Mutations in a minibinder against an RPN8/RPN11 JAMM protein

The target was the Paenibacillus proteasome lid subunit RPN8/RPN11, which contains a Jab1/MPN metalloenzyme (JAMM) motif.

Target sequence: MITITAQAYRELAGYCVSKLPVEACGLLSGREGIAETCWPITNREESPTAFTMDEAELDMVLEEIERSGEELVGMFHSHPTAAAKPSPFDKEHIVFPCSYLILSLASGRPRLRSYKPQEGELIPERITIIYDK

Starting binder sequence: RFIVENKEGIAVEGDIENNEDAIAFMKFVLDALDLDEDEAYEMFEELKEYMGDKVDEEKLEEVLEKYLQ

The predicted pose of the binder on its target:
Amino acid sequence: MITITAQAYRELAGYCVSKLPVEACGLLSGREGIAETCWPITNREESPTAFTMDEAELDMVLEEIERSGEELVGMFHSHPTAAAKPSPFDKEHIVFPCSYLILSLASGRPRLRSYKPQEGELIPERITIIYDK
Amino acid sequence: RFIVENKEGIAVEGDIENNEDAIAFMKFVLDALDLDEDEAYEMFEELKEYMGDKVDEEKLEEVLEKYLQ
């Protein structure tokens, strides 16, 4: 299970919408395993079906997460026209031991799913959004 | 705390203390969870019961009706 604040969720969803029609991506960090901070990262692919996080931005964000005393909780990307299910590409790019979140925008409403990497697979997990400020 | 979970295992939880909180919470849930009609109505009824006199039921119902259009 992954826990995310409503603030971080809003920033993630708003960013993903703002990047349509291309895939958006970034990181989530926080304390006590809670995703509290959203870190948008430029998608170098500029593609509606693939993403590659800009390496310089990724490095800077990882350094800032560590410097702030937070921990990496998740990595997210969006699917502008596909369901929130891992593609073969997504499964080949499991790099971090964190939750992998996919936001689908295909249905006209954001649909968020989260996955834990386990032995080369992405296993569905529950999401709890903490609403109050 | 009040909690809403959809069939796909996505939950929203929060402290809801007054009418303004209840309205904002319901709008957030309806936007974030993609509830079907039965789920949305159930959440509406549960929130009404949870809040009692603290919520303006007519305003809460207006939010639900707009969602179900």

All structures and outcomes were computed, so each verdict describes the quality of a predicted interface, untested by experiment.

(1) I10W+F28V was predicted to be strongly deleterious relative to the starting design, which remained the parent (the best design so far). Binder Phe28, on helix 1, had packed against target Ala6, Tyr9, Arg10, Ile129 and Tyr131; valine only grazed this patch, probably leaving it underfilled. On binder strand 2, Trp10 lay against target Arg113 instead of Ile127, and neighbouring Gly9 lost its backbone hydrogen bond to that isoleucine.

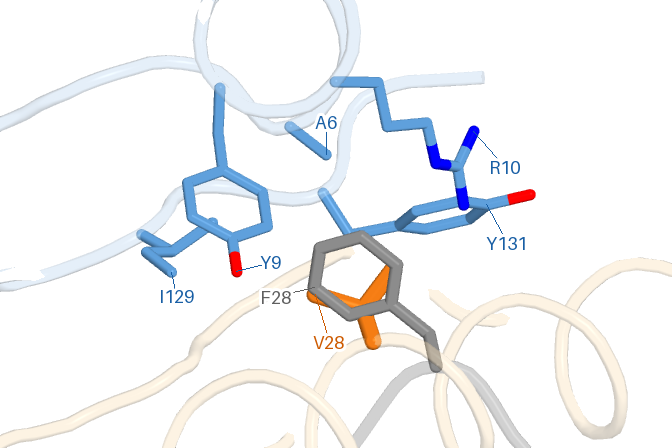
F28V, with the old side chain gray, the new one orange, and target Ala6, Tyr9, Arg10, Ile129 and Tyr131 blue. Throughout, dashed lines are the polar contacts of just the one model drawn; a bond that most other predictions lack is treated as absent in the text.

(2) For A11I+E13R the predicted effect was neutral, and the parent was kept. Both strand 2 positions retained their backbone hydrogen bonds to the target, as suits a pairing made through the main chain. Ile11 packed against target Thr128 and Arg13 against target Ile130, while binder Gly9 lost its bond to target Ile127.

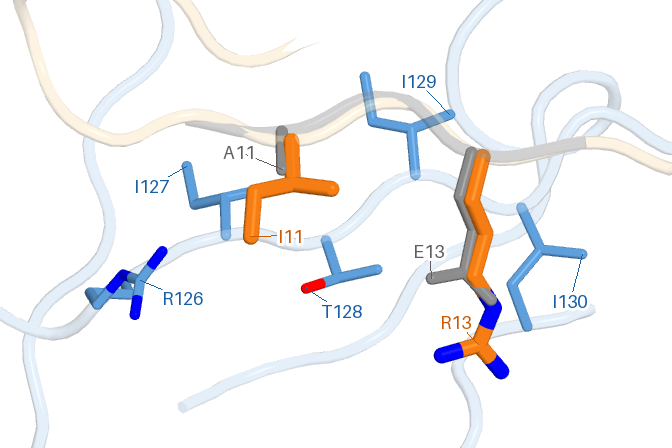
A11I+E13R beside target Arg126 through Ile130.

(3) E8D+D15N was also predicted to be neutral and was set aside. The shorter Asp8 preserved the binder loop's salt bridge with target Arg113. Asn15 added hydrogen bonding to target Asp132 without evident gain, perhaps because water competes well for such polar groups.

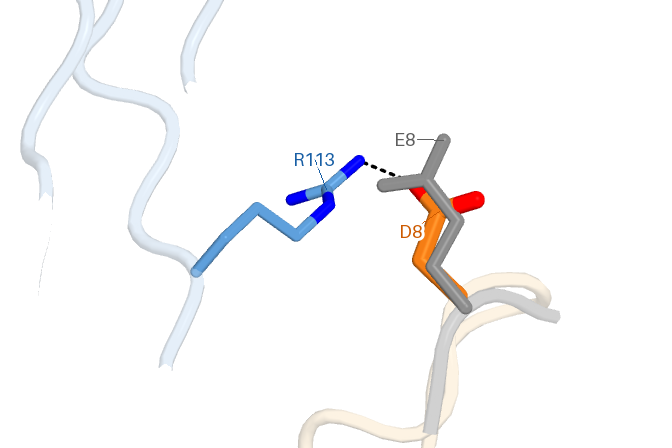
E8D beside target Arg113.

(4) The prediction for R1H+I10L was deleterious. His1 lost the glancing contact that arginine had made with target Ile130 and Asp132, while Leu10 kept target Ile127 and also reached Ile129. These contacts did not readily explain the decline, although leucine generally favors strands less than β-branched isoleucine does.

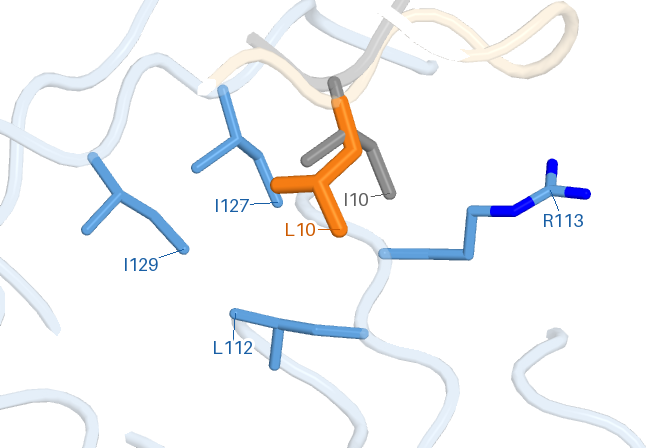
I10L with target Leu112, Arg113, Ile127 and Ile129.

(5) A24W+F28L, predicted to be neutral, did not replace the parent. Leu28 held all of phenylalanine's target partners except Arg10, and Trp24 rested against target Tyr131, to which binder Asp21 now hydrogen-bonded. An aromatic ring therefore seemed dispensable at position 28.

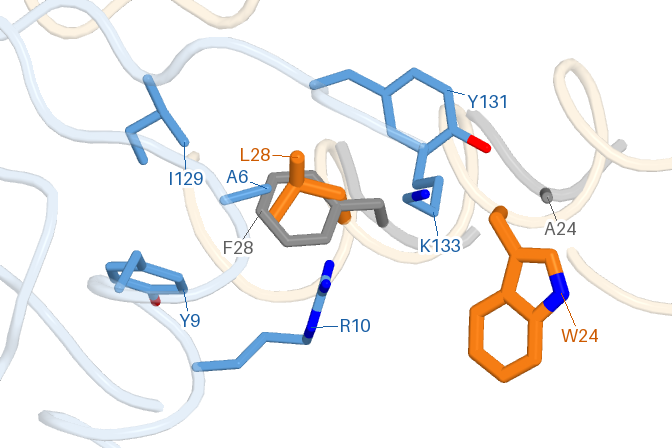
A24W+F28L with target Ala6, Tyr9, Ile129 and Tyr131.

(6) L30A+A32L was predicted to be deleterious. Ala30 made a backbone hydrogen bond to target Arg109, and Leu32 extended beyond target Tyr9 to Ile129. However, binder Val12 and Glu13 lost their packing against target Ile129 and Thr128, respectively, suggesting that extra bulk on the helix competed with the strand.

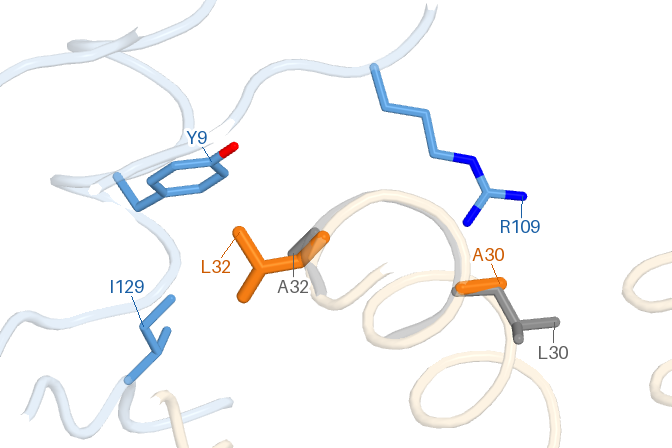
L30A+A32L with target Tyr9, Arg109 and Ile129.

(7) At the same positions, L30I+A32Q had a strongly deleterious predicted effect. Gln32 hydrogen-bonded to target Tyr9, but binder Phe28 no longer packed against that ring. Ile30 made no lasting contact, and binder Tyr67 lost its packing against target Arg109. Position 32 may need a small residue, although both larger ones came with a mutation at position 30.

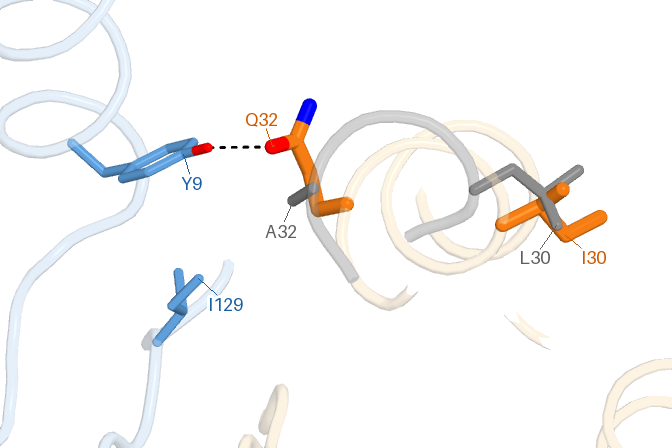
L30I+A32Q with target Tyr9 and Ile129.

(8) E13T+F28L was predicted to be beneficial and became the parent. Thr13, a good strand former, kept the backbone bonds to target Ile129 and Tyr131 and packed against Ile130 rather than Thr128. Leu28 covered the same hydrophobic patch as in mutant 5, and binder Asp21 again engaged target Tyr131, perhaps because leucine let the helix settle differently. Binder Glu17 also gained a salt bridge with target Lys133. Neither mutation could be credited alone.

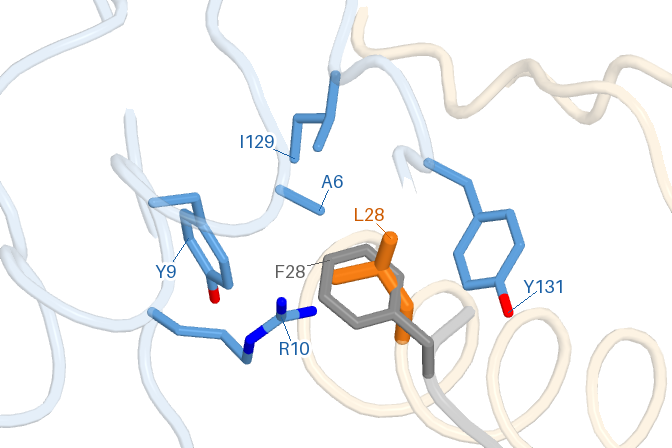
F28L with target Ala6, Tyr9, Arg10, Ile129 and Tyr131.

(9) Against this new parent, A11F+D21Y was predicted to be strongly deleterious. Phe11 added packing against target Arg126 and Thr128. Tyr21 still touched target Tyr131 but lacked aspartate's hydrogen bond to it, and target Lys133 lost its salt bridges with binder positions 17 and 21. Added nonpolar contact apparently could not replace this polar network.

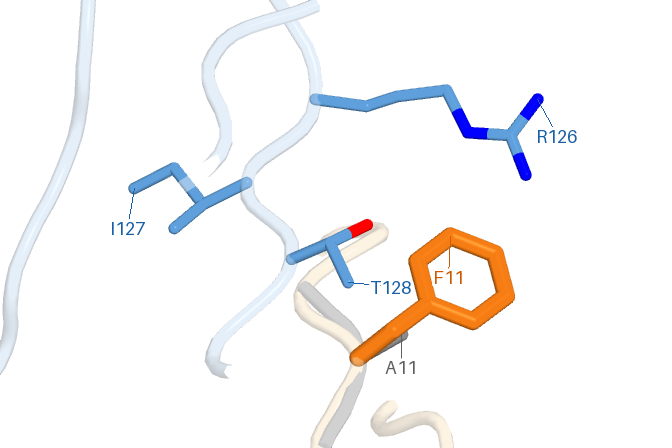
A11F with target Arg126, Ile127 and Thr128.

(10) A11Q+F25Y came out as deleterious in the prediction. Gln11 kept the backbone pairing and added a hydrogen bond to target Thr128, while Tyr25 packed against target Tyr131 as phenylalanine had. The contacts left this result unexplained.

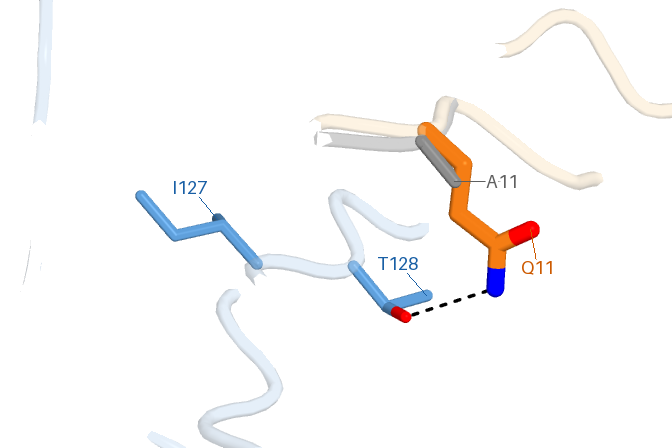
A11Q with target Ile127 and Thr128.

(11) E8I+F25D was predicted to be severely deleterious, and the binder could not be placed reliably on the target. In the parent, Glu8 had paired with target Arg113 and Phe25 had lain against target Tyr131. Removing a salt bridge while putting a charge into a nonpolar contact plausibly harmed both sites.

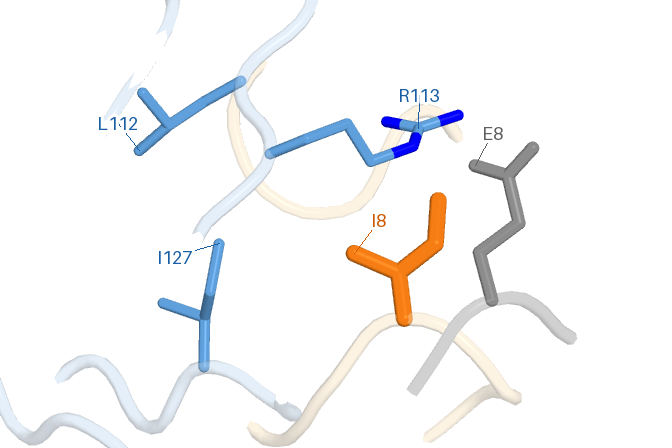
E8I with target Leu112, Arg113 and Ile127.

(12) For G9W+A24W the prediction was again strongly deleterious, with no trustworthy model of the complex. Binder Gly9 had bonded to the backbone of target Ile127, and Ala24 had touched target Tyr131. Since mutant 5 tolerated Trp24, the likelier cause was Trp9, which may have crowded the strand pairing or distorted the binder's fold.

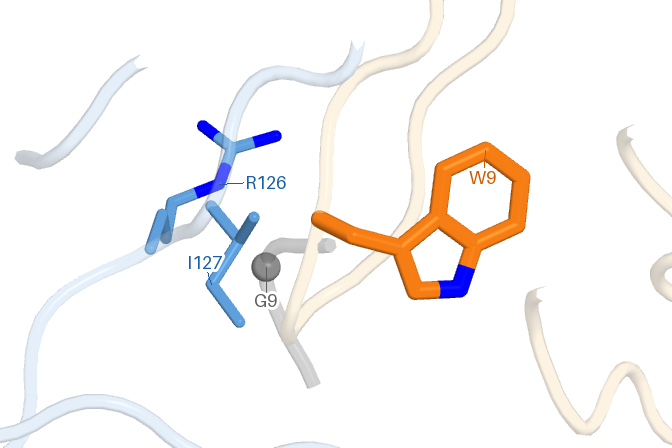
G9W with target Arg126 and Ile127.

(13) I10R+L28S was predicted to be strongly deleterious and left the binding mode uncertain. Binder Ile10 had packed against target Arg113 and Ile127, and Leu28 against target Ala6, Tyr9, Ile129 and Tyr131. Arginine would bring positive charge to an already basic region, and serine was probably too small and polar for the hydrophobic patch.

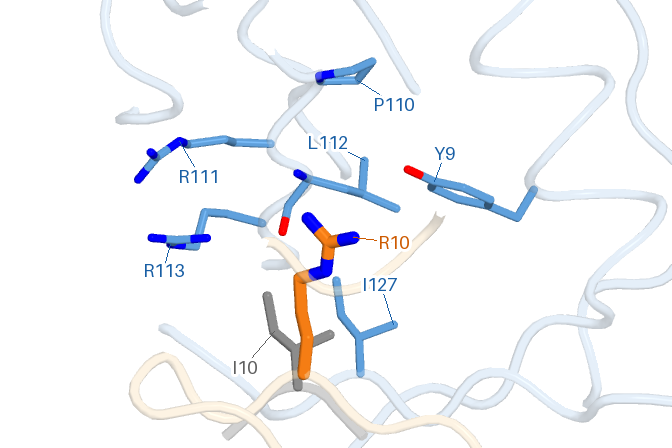
I10R with target Tyr9, Pro110 through Arg113, and Ile127.

(14) With E5K+T13E, a deleterious effect was predicted. Lys5, on binder strand 1, lost glutamate's salt bridge with target Arg126, and Glu13 shifted its packing from target Ile130 back to Thr128. The result fitted a preference for Thr13, but the charge reversal could equally have been responsible.

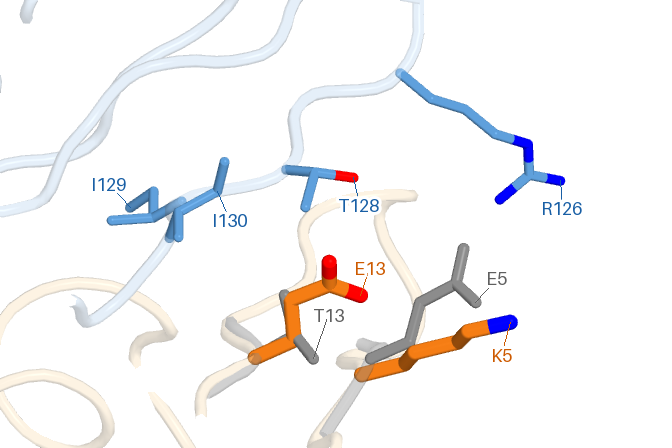
E5K+T13E with target Arg126, Thr128, Ile129 and Ile130.

(15) D34S+E42R was predicted to be neutral and was not carried forward. In a binder loop, Ser34 exchanged aspartate's salt bridge and packing with target Arg111 for a hydrogen bond to the backbone of Pro110, possibly an even trade. Position 42, on helix 2, made no steady target contact with either side chain.

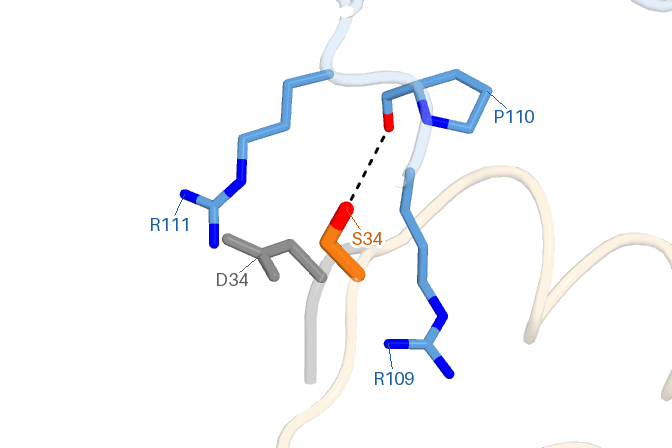
D34S with target Arg109, Pro110 and Arg111.

(16) I10V+D34S, predicted to be beneficial, became the parent. Val10 kept a β-branched side chain against target Ile127 but no longer packed against Arg113. Ser34 again bonded to target Pro110, this time retaining contact with Arg111. Comparison with mutant 15 suggested that valine contributed, although E42R in that mutant prevented a clean attribution.

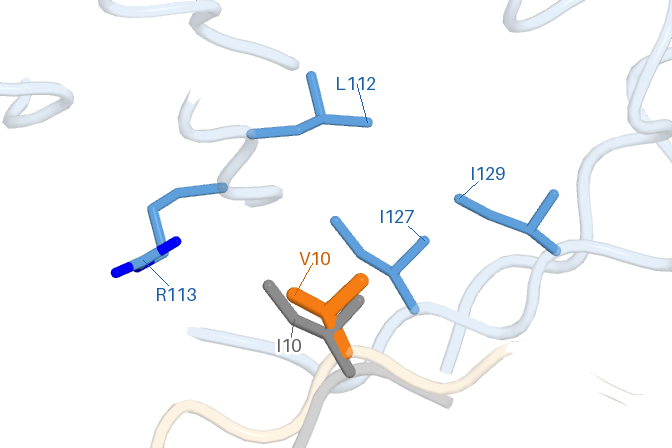
I10V with target Leu112, Arg113, Ile127 and Ile129.

(17) G14D+Y67A was predicted to be strongly deleterious. Asp14 pressed against target Tyr131, while binder Asp21 and Phe25 lost their hold on that residue, as though the new side chain had displaced them. On helix 3, Ala67 only brushed target Arg109, where Tyr67 had supplied packing and a backbone hydrogen bond. Either loss could have mattered.

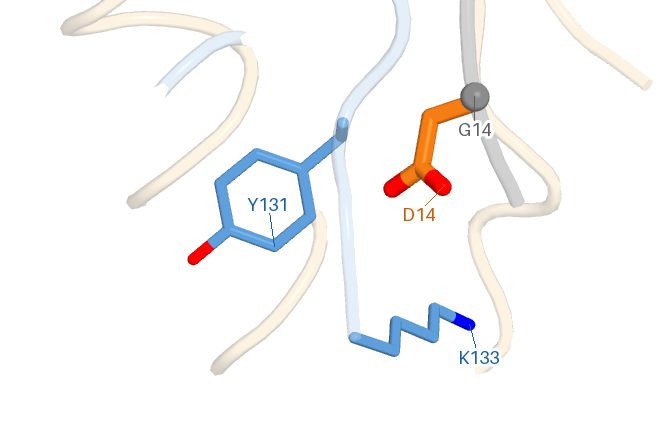
G14D with target Tyr131 and Lys133.

The best design was mutant 16, which carried I10V+E13T+F28L+D34S. Its interface was modelled with confidence and was predicted to be far better than that of the starting design.

Final binder sequence: RFIVENKEGVAVTGDIENNEDAIAFMKLVLDALSLDEDEAYEMFEELKEYMGDKVDEEKLEEVLEKYLQ

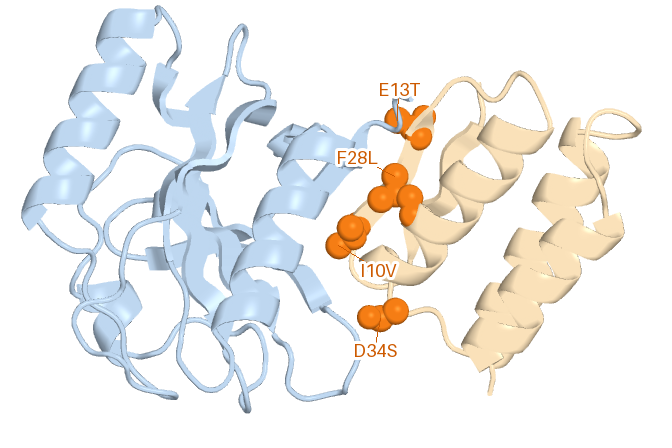
The final complex, with the target pale blue, the binder pale orange and the side chains of I10V+E13T+F28L+D34S as orange spheres.

Overall, the predictions favored a binder strand whose backbone at positions 9, 11 and 13 paired with target Ile127, Ile129 and Tyr131. The preferred side chains were small or β-branched: Gly9, Val10, Ala11, Val12, Thr13 and Gly14. Beside this strand, helix 1 covered target Ala6, Tyr9, Ile129 and Tyr131, doing best with leucine or phenylalanine at position 28, phenylalanine at 25 and alanine at 32.

Around that core, the predictions favored acidic and polar partners for the target's basic rim. Binder Glu5 met target Arg126, Glu8 met target Arg113 or, in the final design, Arg111, and Asp21 held target Tyr131 and Lys133. Binder Ser34 and Tyr67 engaged the target segment from Arg109 to Arg111.

Because mutations came in pairs, the warnings remained inferences. The predictions argued against bulk at binder positions 9 and 32, tryptophan or arginine at 10, small or polar residues at 28, aspartate at 14 or 25, and loss of Tyr67 or the acids at 5, 8 and 21. New contacts seldom helped when they came at the expense of the strand pairing or the packing around target Tyr131.